Designing a minibinder against a Geodermatophilaceae glycosyl transferase

A lone tryptophan sits among the leucines, arginines and other residues of a mostly helical site on our target, a family 2 glycosyl transferase from Geodermatophilaceae. The binder has 63 residues in three helices. All structures and effects here come from a predictive model and may not reflect real binding.

Target sequence: MREPRVTVVIATRDRRASLLRTLARLGGDVPVVVVDNASTDGTAAAVRSAHPDVEVLELPANTGAVARTHGVRLARTPYVAFADDDSWWEPGALETAADLLDAHPEVAVVVGRVRMAADGREDAVTRKHRRALLGRSPAGPDVLSWPAFAAVVRRDAHLAVGGFSPLLFFGGEEHLLALDLATAGWQQVFTEDVVAWHGPAGPDRPTPTRWALQTRNDVLVDWLRRPLPVALAATGRLTRRAMREPAARRALAGLLRRLPAALRQRRPVPAGVEQRFATAQRPLAQSTS

Starting binder: MSFRRFFRGLSDKDMIIAAKIILRDLEEALEYLKKSGDPEDAPFIKILEETISEIRSFLKKKR

Co-folded model of the target and the binder:
Amino acid sequence: MREPRVTVVIATRDRRASLLRTLARLGGDVPVVVVDNASTDGTAAAVRSAHPDVEVLELPANTGAVARTHGVRLARTPYVAFADDDSWWEPGALETAADLLDAHPEVAVVVGRVRMAADGREDAVTRKHRRALLGRSPAGPDVLSWPAFAAVVRRDAHLAVGGFSPLLFFGGEEHLLALDLATAGWQQVFTEDVVAWHGPAGPDRPTPTRWALQTRNDVLVDWLRRPLPVALAATGRLTRRAMREPAARRALAGLLRRLPAALRQRRPVPAGVEQRFATAQRPLAQSTS
Amino acid sequence: MSFRRFFRGLSDKDMIIAAKIILRDLEEALEYLKKSGDPEDAPFIKILEETISEIRSFLKKKR
């Protein structure tokens, strides 16, 4: 049996039961790091009791997606696969991803197919990746967007670009990391040969709140990395929506509070990266069914 | 606190352009929300007023 090449990193907060089910599905064959974002439901104790082989890092406060980067630092393997507390990797997927990363040293991210546990269907992002809109590297279709729970990353590449942003916190934070990896010259690829399963979101997750965080962060990414006209246009559109939509008001308020920090961190990507990102962000012209 | 911190990372020309565009958009939203008179908007209106005030101060100093 090979020495482990992949560590699974899971960030969680107040999702004790879901996390325990997810850990049972992952089995005991790979190193796992759970980063507990200051849960109050006994998550850390329960994980240590039921899965003594899992490493648990308890954070003193909720750091959003930065918890994932804390887990990457703890990992002792060259590759890290992310999972949510309600997602898991198909058997053999992590070995396949590691083989691809070993064979292609210029690749920092391998994103797999996402299948929904509820009905077995692939998500729309998978179907978009398959279309290879950005062209192909030898390892597969190029991408500049990916859900973290379906990604296996090169540990040192992730850390070298600074990992997930504290400014974005949570919701769509992968876009910034993908832009920074591309700017550093890394390839990021989709493969048909790796599958991540996504369980249903808890029934209590409000869509307007998630939308507001995602929208705020999309505009923050524009200010952080994209041309000024793009950032200004996105801000104007959000401001107009905030006139009539409460969730847009929350997004705009969050944007305005964070905009000074985003401007201090502003580093527009090279034109070639911008052109590719703009292409990847275009809505699908064909049916997504 | 200097408004330059708010727009640090842009050239001076781009700071002025961005400030003017954002200001116009925020002023339109503020006027709309004040006209509607919904008291639940008060915290958001305060954020808009504070941001508008900071941007106006910056534009005045850059003259």

Residues numbered above 200, such as that tryptophan, W223, are the target's; the rest are the binder's. Each variant is built on and compared with the incumbent, the best design so far.

Judge the variant with F6L, D25W, E28L and A29D: does binding drop?

Prediction: Yes, sharply. In helix 1, L6 trades L259 for L263. In helix 2, W25 spreads from T239 onto L232, T235 and G236, L28 makes no lasting contact, and D29 loosens alanine's fit against M243. A carboxylate near that greasy side chain may be costly, but no substitution is tested alone.

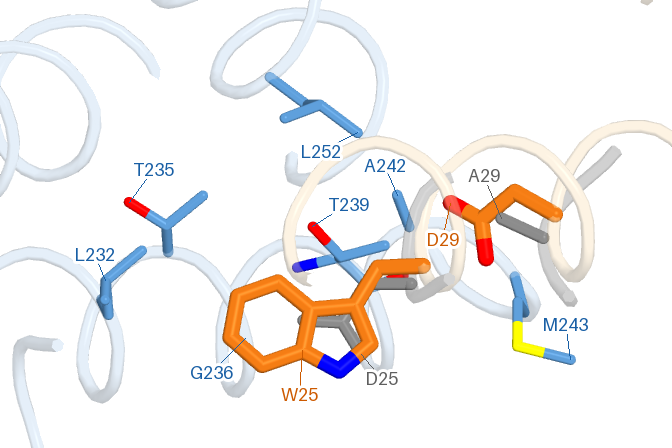
D25W and A29D near target L232, T239 and M243, with old side chains gray, new ones orange and target residues blue. These views use one predicted model apiece and draw its polar contacts as dashes; the discussion ignores those that don't recur across predictions.

Is there any binding benefit from L26I?

Prediction: No benefit, no harm. This helix 2 leucine rests on L256, whereas isoleucine only grazes T239. A similarly sized hydrophobe seems adequate.

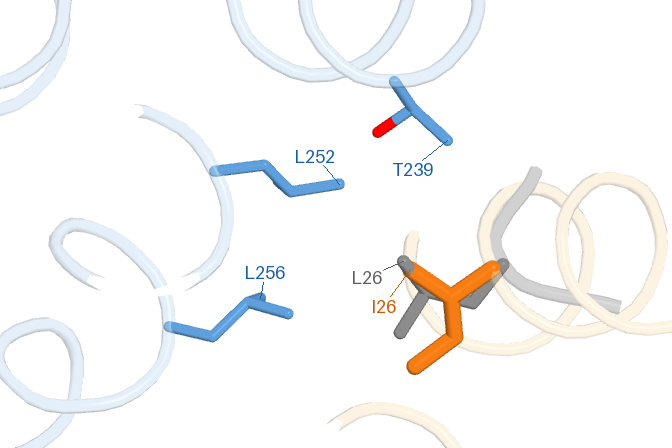
L26I with target T239, L252 and L256.

If we make F6D, D25N, A29S and D41Q, do we lose affinity?

Prediction: Yes, a great deal. D6 abandons L259 and P260, N25 only brushes G236 and T239, and S29 stays on M243. In helix 3, Q41 touches R249 without the former salt bridge. Several contacts thin out together, so the blame cannot be divided.

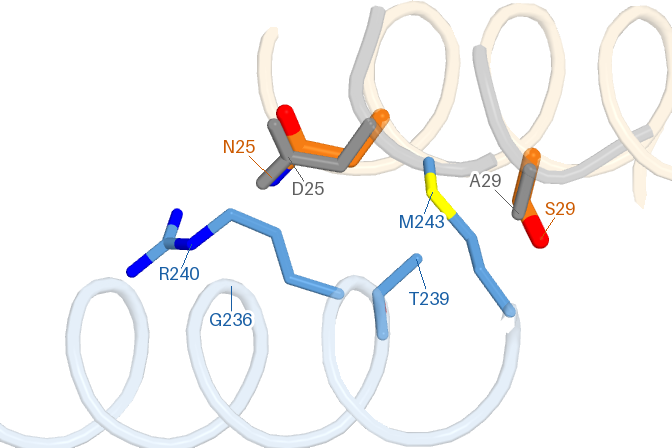
D25N and A29S with target G236, T239, R240 and M243.

Is binding worse or better with R8F, I21V, Y32S and T51M?

Prediction: Worse. Position 8 remains peripheral, while V21 and M51 keep their partners, L232 and L256. S32 holds M243 but loses tyrosine's reach to R244, and L10, A18 and I47 also shed contacts. Smaller side chains at 21 and 32 plausibly cover less of the target.

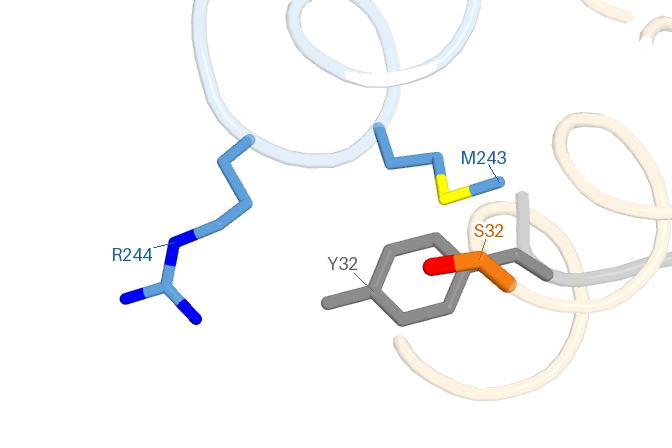
Y32S with target M243 and R244.

What would you expect L10I, D14E, A18M and L48R to do to binding strength?

Prediction: Probably weaken it greatly. The binder settles in a different pose. Loop residue 10 leaves L228, L263 and R266 for T239 and R240, E14 loses L228, and M18 leaves L232. R48 hydrogen-bonds to the R266 backbone, apparently too little compensation for the original packing.

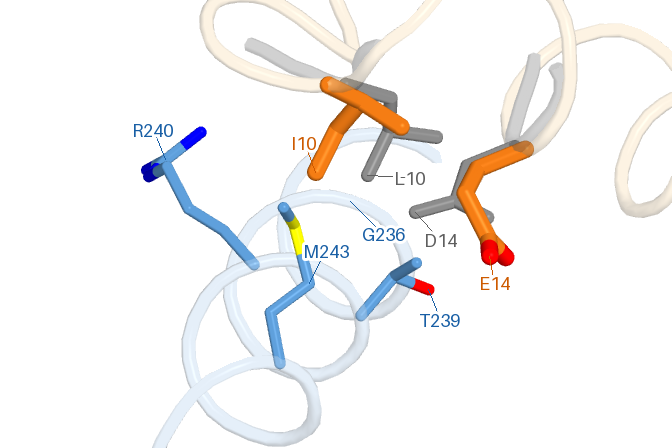
L10I and D14E, with the old binder laid onto the new pose, near target G236, T239, R240 and M243.

Judge the I22Y variant: does binding drop?

Prediction: Yes, steeply. I22, in helix 2, nestles against W223 and L232; with tyrosine, the binder cannot be placed reliably. A long ring with a polar tip probably fits this hydrophobic spot poorly.

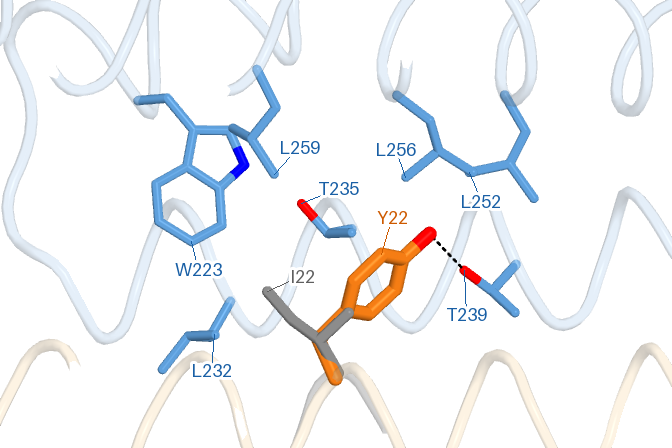
I22Y among target residues including W223, L232 and L256.

Does L33W bring any binding benefit?

Prediction: None; it is a major liability. Tryptophan in helix 2 gives up leucine's contact with M243 for A242 and R249, while F44 loses A242. Despite gains elsewhere, including a hydrogen bond from Y32 to the M243 backbone, the double ring may be too bulky here.

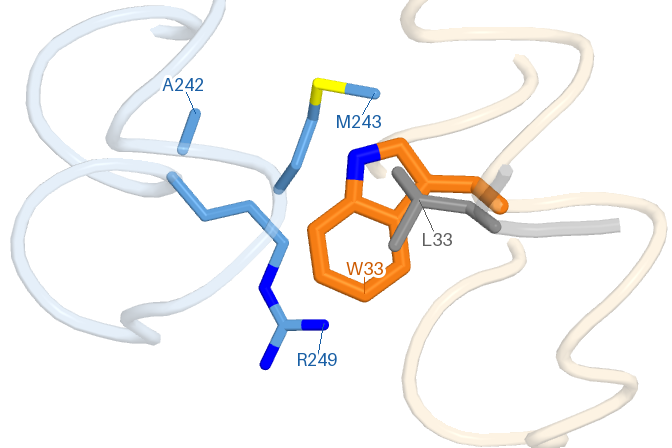
L33W with target A242, M243 and R249.

If we make R5Y, do we lose affinity?

Prediction: No, affinity is roughly kept. R5, in helix 1, only skims P260 and R264, and tyrosine finds no stable partner, so little seems at stake.

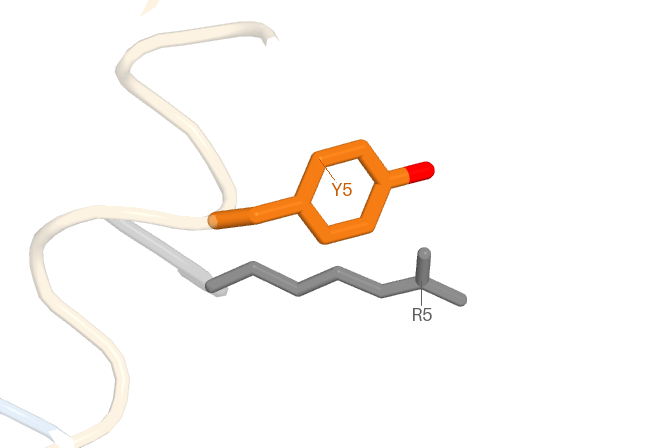
R5Y, with no target residue close enough to draw.

Is binding worse or better with A18F?

Prediction: Much worse. The alanine's methyl group in helix 2 lies against L232, and phenylalanine leaves the binding arrangement uncertain. The likely problem is space, which would also fit the shifted pose of the A18M-containing variant.

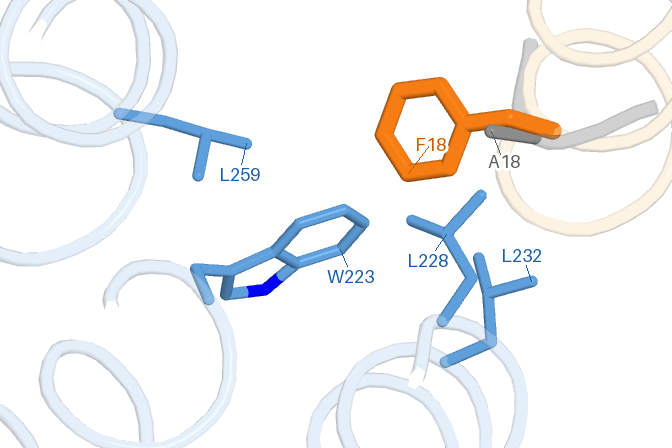
A18F with target W223, L228, L232 and L259.

What should R5E and I47L do to binding strength, if anything?

Prediction: Probably nothing. E5 points to no particular target residue, so reversing the charge appears harmless. In helix 3, L47 keeps R257 and adds A253, a conservative exchange with no evident return.

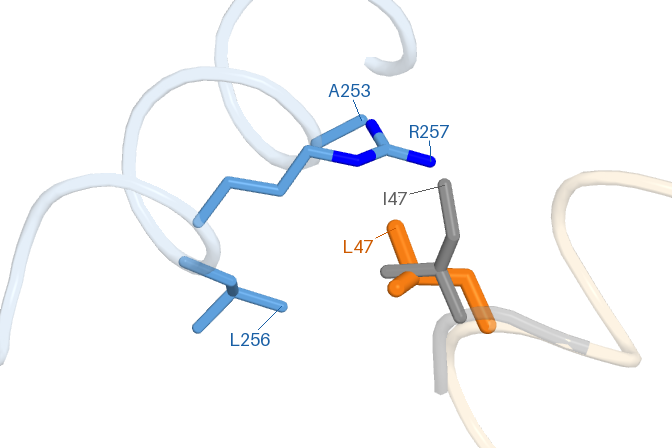
I47L with target A253, L256 and R257.

Judge the F6G variant: does binding drop?

Prediction: No, it climbs, and this becomes the incumbent. Glycine only grazes the target, but F3, one helical turn away, now covers L259 and P260, the former partners of F6. Removing one ring seems to let another settle in, outweighing the loss of L10's contact with L228.

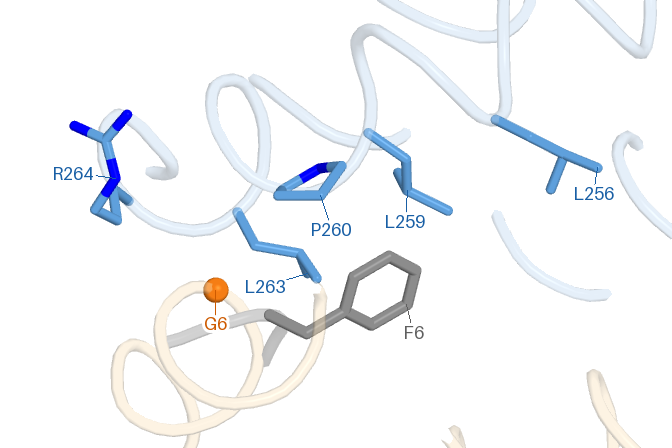
F6G with target L256, L259, P260, L263 and R264.

Is there any binding benefit from R5I, G6M, Y32F and D41Q?

Prediction: No benefit, no harm, so the incumbent stays. I5 has no partner. M6 takes L259 from F3, and L10 gains L228 and R266. F32 keeps M243 and R244, suggesting the hydroxyl is dispensable. Q41 again forfeits the R249 salt bridge, which thus seems inessential, though other changes could mask a cost.

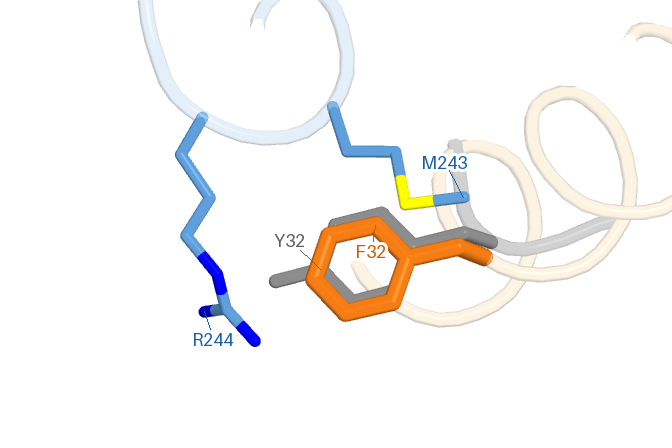
Y32F with target M243 and R244.

If we make L33F and K62M, do we lose affinity?

Prediction: No, we gain it, and both substitutions carry forward. F33 reaches R249 while keeping M243, which tryptophan did not manage. Y32 hydrogen-bonds to the M243 backbone, and A18 meets W223. Position 62, in helix 3, stays off the target, making F33 the likelier cause, although it is not isolated.

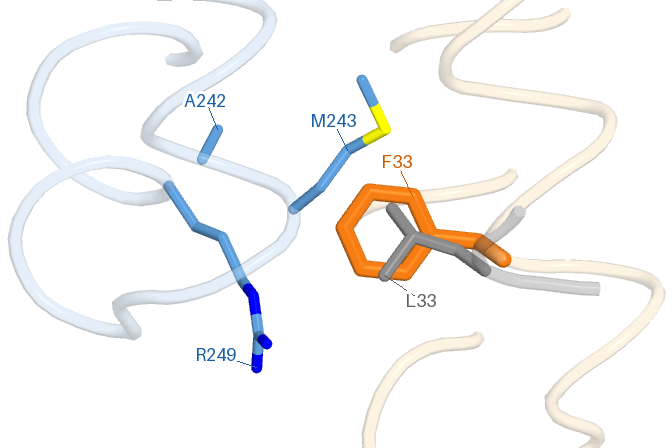
L33F with target A242, M243 and R249.

Is binding worse or better with F3Y, R4E, D25Y and D41N?

Prediction: Better, and all four are kept. Y3 retains L259 and P260 and hydrogen-bonds to the L256 backbone. Y25 lies across T235, G236 and T239 and bonds to the L232 backbone. N41 replaces the R249 salt bridge with a hydrogen bond; position 4 remains uninvolved. Tyrosine offers both a flat packing face and a hydroxyl donor, which may explain the gain, but the credit cannot be assigned.

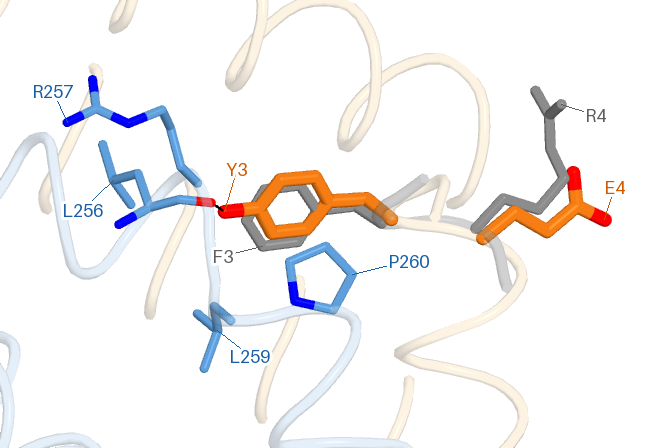
F3Y and R4E with target L256, R257, L259 and P260.

That variant is the overall best, predicted to bind far better than the start, with a confidently modelled interface. It carries F3Y, R4E, F6G, D25Y, L33F, D41N and K62M.

Final binder: MSYERGFRGLSDKDMIIAAKIILRYLEEALEYFKKSGDPENAPFIKILEETISEIRSFLKKMR

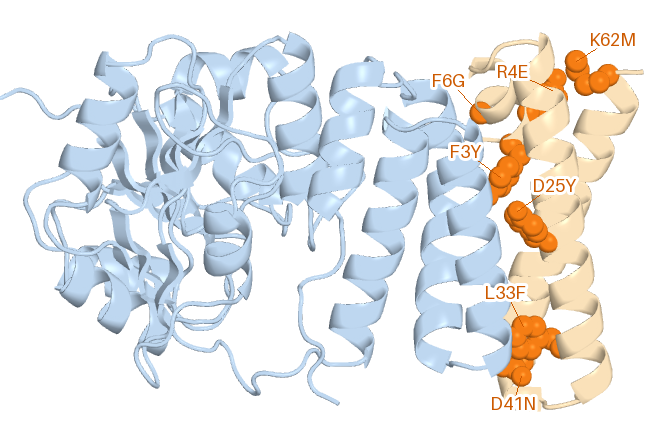
The final complex, with the target pale blue, the binder pale orange and side chains that differ from the start as orange spheres.

For this target, the predictions favor a hydrophobic center of modest side chains: A18 and I22 against W223, I21 against L232, and L26 and I47 against L256. F7 and L10 cover L263, and F44 covers R249, L252 and A253. Around them, the favored design places tyrosines at 3 and 25, where they reach backbone atoms, single aromatic rings at 32 and 33 beside M243, and a polar partner for R249 at 41. Glycine at 6 leaves room for the ring at 3, though methionine is tolerated in one combination, and position 5 is permissive.

The predictions argue against phenylalanine at 18, tyrosine at 22 and tryptophan at 33. Polar replacements for A29 are also suspect, though tested only alongside other changes. Added bulk seems to pay only where the target has room for it.